Scientist: The target is dehydrogenase/reductase SDR family member 11 from the plant bug Lygus hesperus. Its sequence, perhaps one domain of the protein, is: MSDLEGKVVIVTGASSGIGEAIVVQLVDAGLRVAGLARRIGRVEKLAQSLEGKKGALSPVKCDVSVEDEVKNAFAWVEANLGPPTALINNAGVLKQGVLTAHPVTV
The starting binder is a nanobody, numbered sequentially along the chain: QVKLEESGGGLVQAGGSLRLSCAASGRTDSILFMGWFRQTPGKERELVAAIASLRGPTHYADSVKGRFTISRDNAKSTVYLQMNSLKPEDTAVYYCAAYTFRTFEDYWGPGTQVTVSS
Structures and outcomes here are all computed, not measured: each effect on binding is judged from how a structure prediction model rates the modelled interface. The first mutant carries F104L and D106E, both in CDR3, and is compared with the starting design. Choose one label for the pair: beneficial, detrimental or neutral.

Colleague: Detrimental, by prediction, so the starting design remains the running best. There, the binder's Phe104 packs against the target's Val9, Ala86 and Ile88, and Asp106 rests on Leu99. The mutant gives no reliable placement for either new side chain. Leucine may fill the Phe104 site less well, being smaller and lacking the ring, but the two substitutions can't be separated.

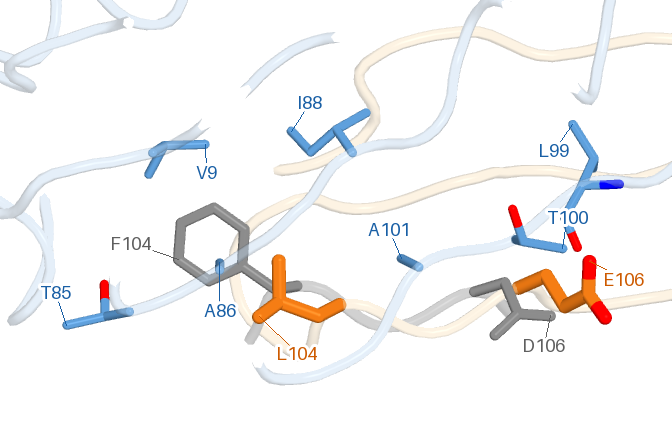
Close-up of F104L and D106E, with the old side chains gray, the new ones orange, and target residues including Val9, Ala86, Ile88 and Leu99 blue. Here and below, any dashes link polar atoms that lie close in one sampled model; some don't hold up in repeat predictions, and the text doesn't count them.

Scientist: Next, P57T with H59M, both in CDR2. Does this mutant still hold onto the target as well as before?

Colleague: No, it is predicted to hold on far less well, and it is dropped. In the running best, Pro57 packs on the target's Gly17, Ile18 and Ala21. The side chain of His59 packs on Leu94 and hydrogen-bonds to that residue's backbone. Neither replacement can be placed with confidence. Methionine can't supply histidine's hydrogen bond, which may be part of the cost.

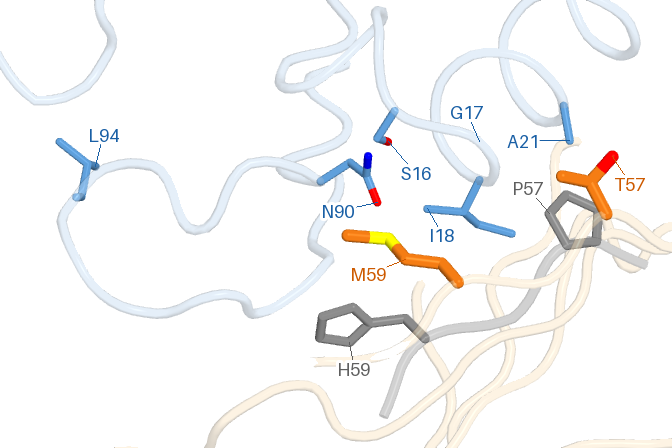
Close-up of P57T and H59M, with the target's Gly17, Ile18, Ala21 and Leu94 among the residues drawn.

Scientist: Now L54I alone, also in CDR2. I'm worried it might wreck binding. Should I be?

Colleague: No, binding is predicted to improve, and this mutant becomes the running best. Leu54 packs on the target's Ala21 and Val24; Ile54 keeps both and adds Gln25. Elsewhere, the binder's Arg102 gains a salt bridge with Asp3, while Phe37 loses its contact with Leu99. Isoleucine is as greasy as leucine but branches closer to the backbone, a shape that may suit this helix better. As the only substitution, it earns the credit.

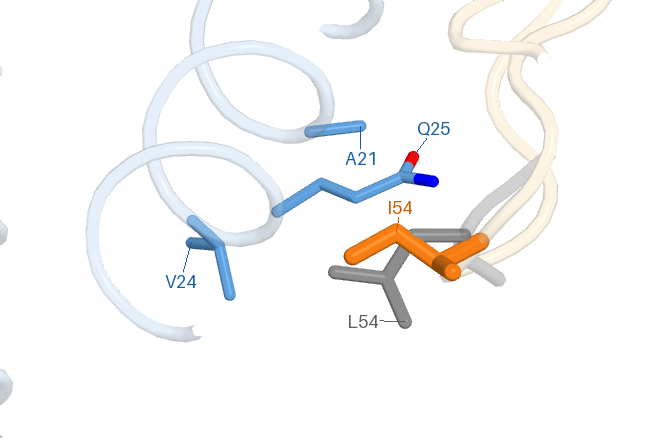
Close-up of L54I, with the target's Ala21, Val24 and Gln25.

Scientist: Take I54L together with R55G, neighbours in CDR2. Evaluate their effect on the affinity of the binder for the target.

Colleague: Predicted affinity decreases, so the running best stands. Leu54 keeps Val24 and Gln25 but loses Ala21. Arg55 had packed on Val24, and Gly55, with no side chain, makes no steady contact. The Arg102 salt bridge with Asp3 also goes, though Phe37 regains Leu99. I54L simply reverses the previous gain, so it probably explains some of the drop; what R55G adds is unclear.

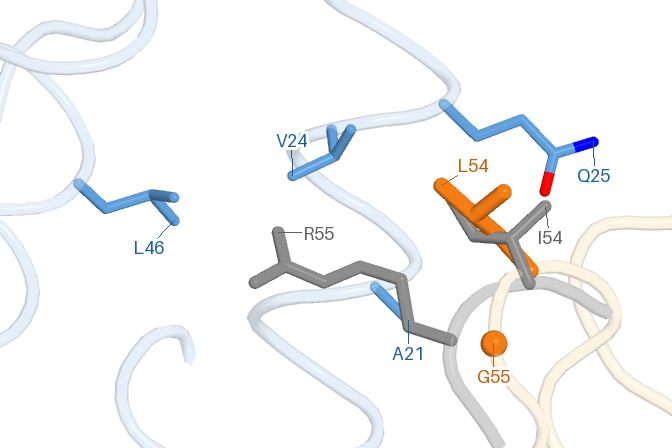
Close-up of I54L and R55G, with the target's Ala21, Val24, Gln25 and Leu46.

Scientist: The next mutant pairs H59F in CDR2 with R102I in CDR3. Beneficial, detrimental or neutral?

Colleague: Detrimental, on the computed ranking, and not carried forward. Phe59 still packs on the target's Leu94 but loses the side-chain hydrogen bond to its backbone. Arg102 had packed on Met1 and paired with Asp3; Ile102 only grazes Leu4. Phe37 gains Val98 and Leu99, which evidently doesn't compensate. The missing hydrogen bond, which phenylalanine can't make, is one plausible cost, but the blame can't be divided.

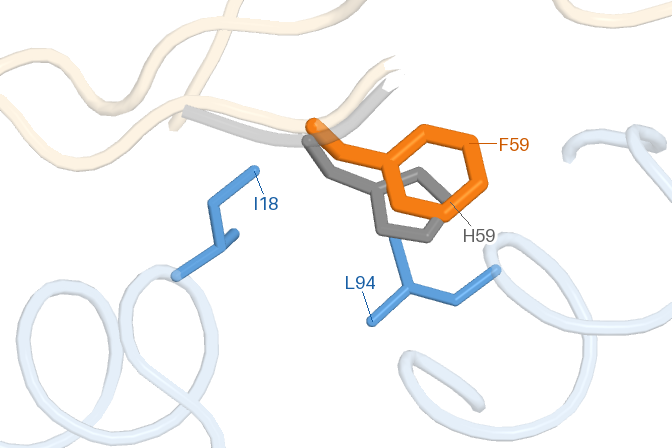
Close-up of H59F, with the target's Ile18 and Leu94.

Scientist: What about P57I in CDR2 plus F104W in CDR3: does the mutant hold onto the target as well as the running best?

Colleague: No, the model expects a weaker hold, and the running best is unchanged. Ile57 keeps the target's Gly17 and Ile18 but loses Ala21. Trp104 keeps Val9, Ala86 and Ile88 and even adds Leu26 and Leu31. Arg55 gains a salt bridge with Glu20, while Leu47 loses Val93 and His59 loses its hydrogen bond to Leu94. More contacts at position 104 don't bring a better result; tryptophan's extra bulk may disturb its surroundings.

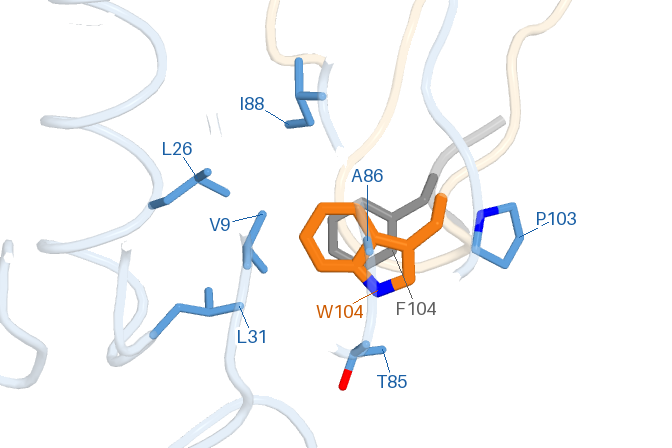
Close-up of F104W, with target residues including Val9, Leu26, Leu31, Ala86 and Ile88.

Scientist: I54L again, this time with R55N. I'm worried the pair might wreck binding. Should I be?

Colleague: Yes, binding is predicted to worsen, and the mutant is set aside. Leu54 holds the target's Ala21 and Val24 but gives up Gln25, and Asn55 loses arginine's packing on Val24. Asparagine is shorter than arginine, so it may not reach. As before, I54L undoes a substitution that helped on its own, and the share due to position 55 stays open.

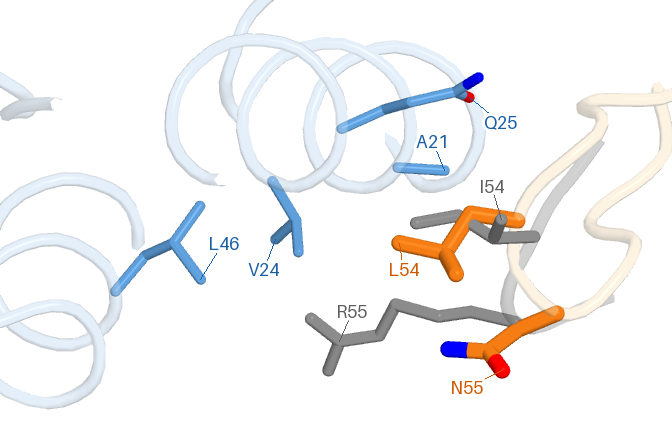
Close-up of I54L and R55N, with the target's Ala21, Val24, Gln25 and Leu46.

Scientist: Two tryptophans now: A52W in CDR2 and F101W in CDR3. What is their effect on affinity for the target?

Colleague: Predicted affinity falls sharply, so the running best stays. Its Ala52 packs on the target's Ile18, and its Phe101 sits among Met1, Leu4, Gln25, Leu26 and Ala29. With both tryptophans in, neither position is modelled confidently. The likeliest reason is size, since tryptophan is far larger than alanine and larger than phenylalanine. Which one does more harm can't be told.

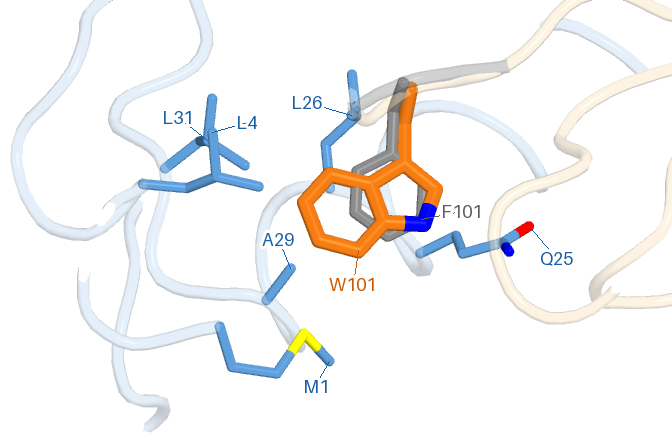
Close-up of F101W, laid onto the earlier design's pose, with the target's Met1, Leu4, Gln25, Leu26, Ala29 and Leu31.

Scientist: Staying in CDR3, the next mutant has F101M and D106Y. Which label fits: beneficial, detrimental or neutral?

Colleague: Beneficial, as predicted, and it becomes the running best. Met101 keeps all five of phenylalanine's target contacts: Met1, Leu4, Gln25, Leu26 and Ala29. Asp106 had no steady contact in the previous best, whereas Tyr106 packs on Leu99. Phe33 also gains Ile18 and Arg55 pairs with Glu20, while Leu47 loses Val93 and His59 loses its hydrogen bond to Leu94. Tyrosine's ring probably suits a leucine better than aspartate's charge does, but the two substitutions share the credit.

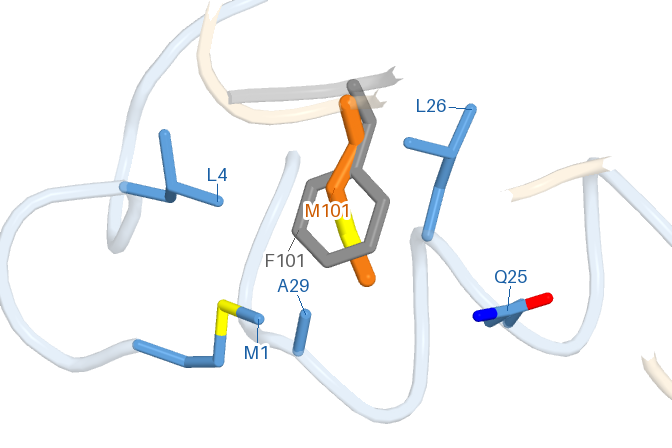
Close-up of F101M, with the target's Met1, Leu4, Gln25, Leu26 and Ala29.

Scientist: On to L32Y in CDR1 with S53T in CDR2. Does this version keep its hold on the target?

Colleague: No, it is predicted to do much worse, and it is discarded. Leu32 packs on the target's Ile22, Gln25 and Leu26, while Ser53 only brushes Gln25. The mutant yields no trustworthy position for either replacement. Tyrosine is bulkier than leucine and brings a hydroxyl to a largely greasy spot, which may be the problem, though S53T came along too.

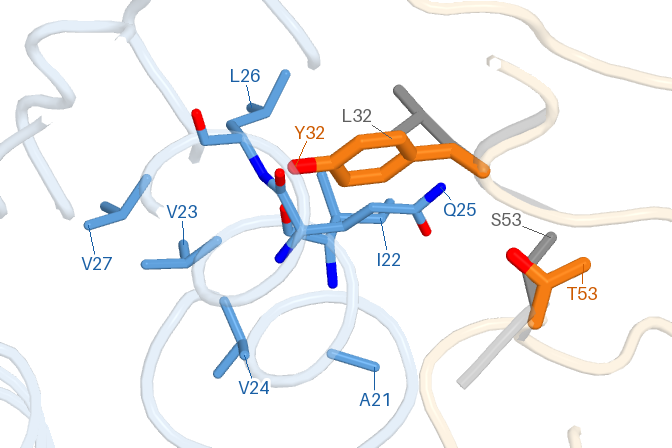
Close-up of L32Y and S53T, laid onto the earlier design's pose, with target residues including Ile22, Gln25 and Leu26.

Scientist: Then P57M in CDR2 and Y106K in CDR3. I'm worried they might wreck binding. Should I be?

Colleague: Yes, a loss of binding is predicted, and the running best holds. Met57 keeps the target's Gly17 and Ile18 but drops Ala21. Lys106 loses the packing Tyr106 had on Leu99. A charged, flexible lysine is a poor stand-in for an aromatic ring against leucine, which may account for some of the loss.

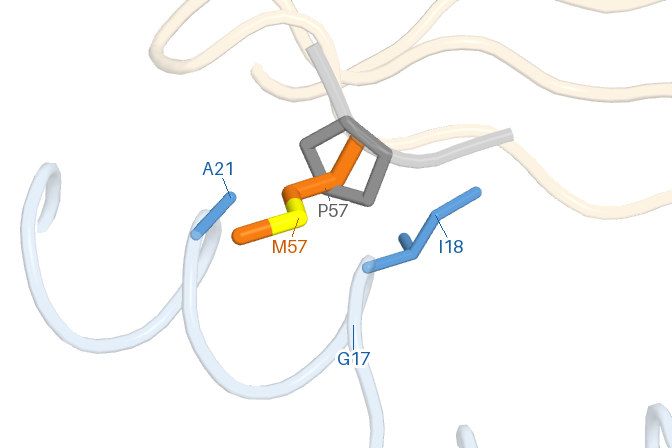
Close-up of P57M, with the target's Gly17, Ile18 and Ala21.

Scientist: Consider S30A in CDR1 alongside F104L in CDR3. How does affinity change?

Colleague: It decreases, according to the prediction, so nothing is carried forward. Ala30 packs on the target's Met1, which Ser30 had only skimmed. Leu104, however, keeps just Ala86 and loses Val9 and Ile88, and Met101 loses Ala29. Leucine's smaller side chain probably leaves the Phe104 site underfilled, but S30A's own effect isn't isolated.

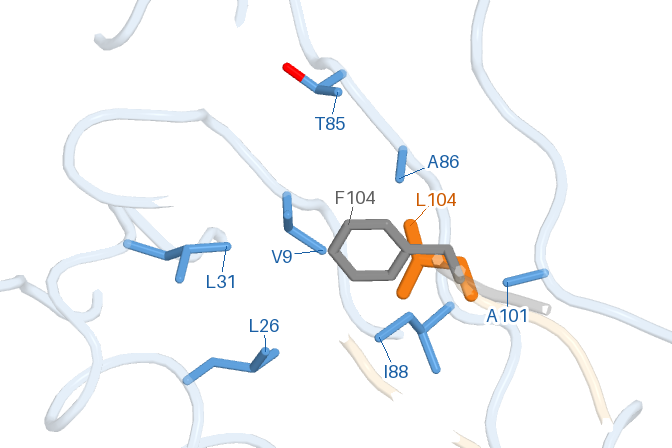
Close-up of F104L, with target residues including Val9, Ala86 and Ile88.

Scientist: A single substitution next: M101L in CDR3. Beneficial, detrimental or neutral?

Colleague: Detrimental, in the model's estimate, and the methionine stays. Leu101 still packs on the target's Met1 and Leu4 but loses Gln25, Leu26 and Ala29. Arg55 also loses its packing on Val24. Leucine is shorter than methionine and may not span the whole site. Nothing else changed in the sequence, so this drop does belong to position 101.

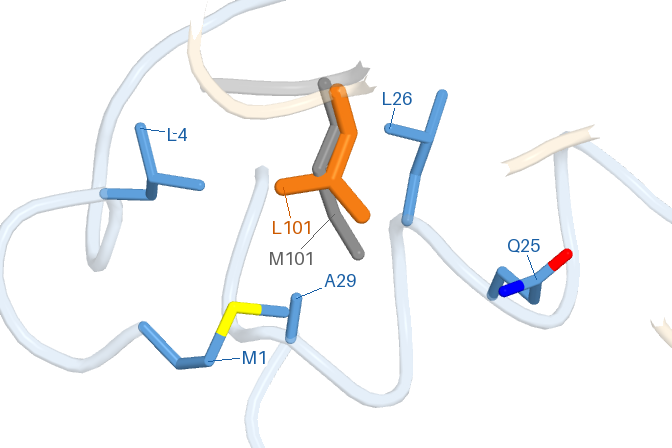
Close-up of M101L, with the target's Met1, Leu4, Gln25, Leu26 and Ala29.

Scientist: Two more CDR3 substitutions together, R102S and E105G. Does the mutant still hold onto the target as well?

Colleague: Yes, and the prediction is that it holds on better, so it becomes the running best. The contacts don't explain why. Arg102 had packed on the target's Met1 and formed a salt bridge with Asp3; Ser102 has no steady contact. Position 105 has none before or after. The only gain is Ser30 packing on Met1. The salt bridge seems dispensable in this context, but neither substitution can claim the improvement.

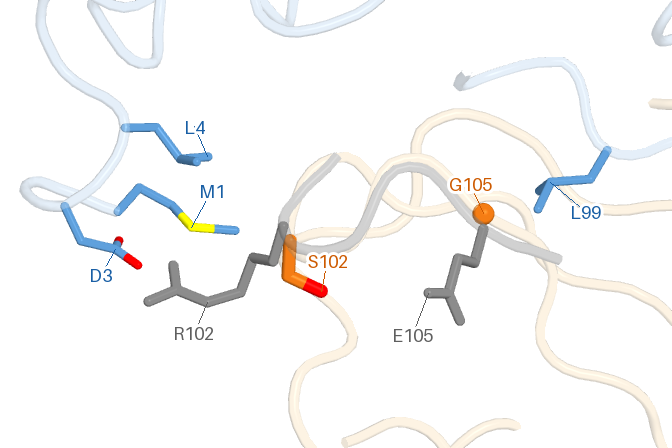
Close-up of R102S and E105G, with the target's Met1, Asp3, Leu4 and Leu99.

Scientist: What of D29S in CDR1 with Y99G in CDR3? I'm worried they might wreck binding. Should I be?

Colleague: Yes, binding is predicted to worsen greatly, and the mutant is rejected. Tyr99 packs on the target's Ile88 and Ala101, and its side chain hydrogen-bonds to the backbone of Ala101. Glycine has no side chain to do any of that. Asp29's faint touches on Met1 and Gln25 vanish as well. Ser30 loses Met1, Phe37 loses Gly97, and Arg55 loses its salt bridge with Glu20. Losing tyrosine looks the heavier blow, though that is an inference.

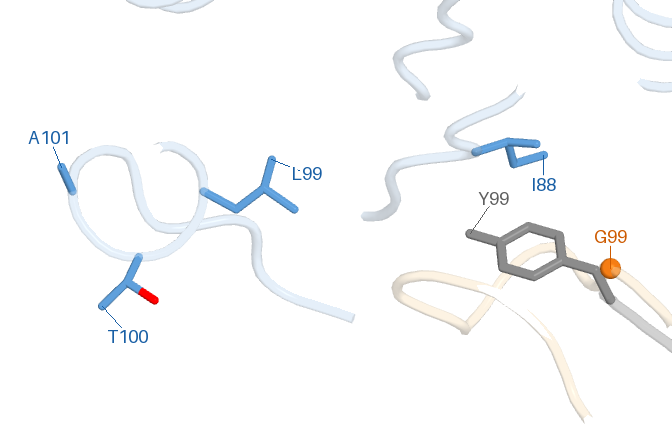
Close-up of Y99G, with the target's Ile88, Leu99, Thr100 and Ala101.

Scientist: Now L32F in CDR1 and R55Y in CDR2. Evaluate the effect on affinity.

Colleague: Predicted affinity decreases, leaving the running best in place. Phe32 keeps the target's Ile22, Gln25 and Leu26 and adds Ile88. Tyr55 packs on Val24 but, being uncharged, can't keep arginine's salt bridge with Glu20, a possible cost. Phe104 gains Leu26, while Ser30 loses Met1 and Pro57 loses Ile18 and Ala21. Extra contact at position 32 doesn't rescue the mutant.

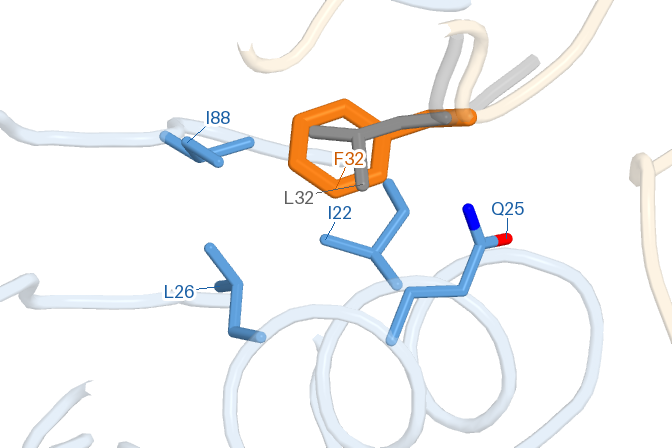
Close-up of L32F, with the target's Ile22, Gln25, Leu26 and Ile88.

Scientist: L32Y returns, paired with A52L in CDR2. Which label applies?

Colleague: Detrimental, and strongly so by prediction; the running best is kept. Leu32 packs on the target's Ile22, Gln25 and Leu26, and Ala52 lightly touches Ile18 and Ala21. Neither new side chain settles into a dependable position. Both are larger than what they replace, so crowding is a reasonable guess, with no way to apportion it.

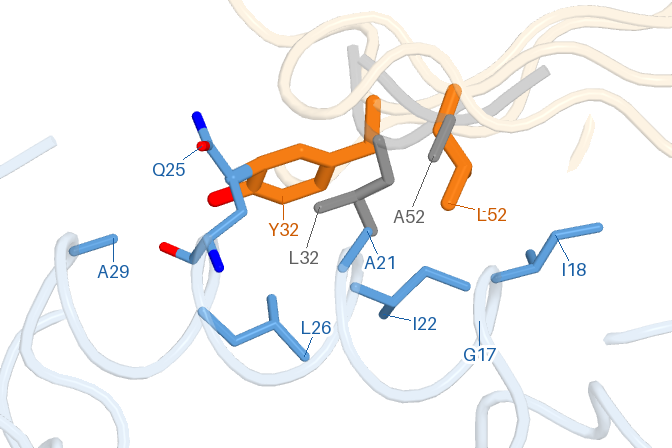
Close-up of L32Y and A52L, with target residues including Ile18, Ala21, Ile22, Gln25 and Leu26.

Scientist: L32M in CDR1 with I51F in CDR2: does it hold onto the target as well as before?

Colleague: No, a much poorer hold is predicted, and neither substitution is kept. Met32 retains the target's Gln25 and Leu26 but loses Ile22. Phe51 loses isoleucine's slight touch on Ile18. Nearby, Phe33 loses Ile18 and Ile22, and Ile54 loses Ala21. Phenylalanine's added bulk at position 51 may upset these neighbours, but L32M could contribute too.

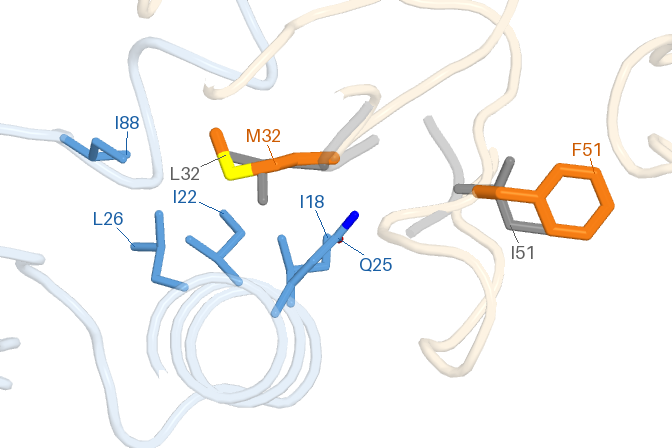
Close-up of L32M and I51F, with the target's Ile18, Ile22, Gln25, Leu26 and Ile88.

Scientist: And T58S in CDR2 with Y99Q in CDR3? I'm worried the pair might wreck binding. Should I be?

Colleague: Yes, the prediction is a large loss, so the running best is unchanged. Gln99 still packs on the target's Ile88 but loses both the packing on Ala101 and the hydrogen bond to its backbone. Ser58 loses threonine's faint touch on Ile18. Ser30, Phe37 and Arg55 lose Met1, Gly97 and Glu20 respectively. Glutamine lacks tyrosine's ring, a likely part of the problem.

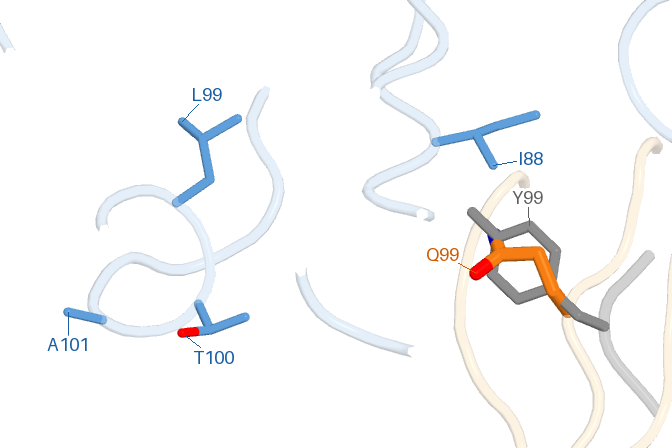
Close-up of Y99Q, with the target's Ile88, Leu99, Thr100 and Ala101.

Scientist: Which design is the overall best, and how does it compare with the start?

Colleague: The mutant that added R102S and E105G. It also carries L54I, F101M and D106Y, and is predicted to be far better than the starting design. Its sequence is: QVKLEESGGGLVQAGGSLRLSCAASGRTDSILFMGWFRQTPGKERELVAAIASIRGPTHYADSVKGRFTISRDNAKSTVYLQMNSLKPEDTAVYYCAAYTMSTFGYYWGPGTQVTVSS

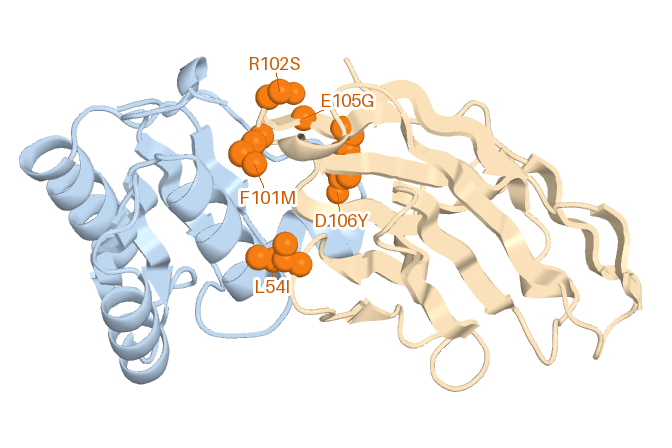
The whole final complex, with the target pale blue, the binder pale orange, and the side chains that differ from the start shown as orange spheres.

Scientist: So what does this target want from a binder?

Colleague: The predictions favor a mostly greasy surface, closely fitted to the target's helices and neighbouring strands, with a few polar links. At position 54, isoleucine suits Ala21, Val24 and Gln25 better than leucine, the clearest lesson in CDR2. At 101, methionine beats leucine when tested alone; its advantage over phenylalanine came bundled with D106Y.

Position 32 favors leucine against Ile22, Gln25 and Leu26: tyrosine, phenylalanine and methionine all came out worse, though always with a partner. Position 104 favors phenylalanine against Val9, Ala86 and Ile88, since smaller leucine and larger tryptophan both appeared in losing pairs. Position 99 favors tyrosine, for its packing on Ile88 and Ala101 and its hydrogen bond to Ala101. At 106, an aromatic tyrosine looks better than aspartate or lysine; in the final model it packs on Gly97 and hydrogen-bonds to the backbone of Val93.

In CDR2, keep proline at 57 beside Gly17, Ile18 and Ala21, and something small at 52. Keep arginine at 55, which can pair with Glu20, and histidine at 59, although its hydrogen bond isn't essential, because the final design lacks it. The support for these four is only from paired substitutions.

Avoid bulk where the fit is tight, and avoid stripping away the side chain at 99. Don't judge by contact counts alone either: tryptophan at 104 and phenylalanine at 32 gained contacts in mutants that ranked worse, while R102S gave up a salt bridge in one that ranked better.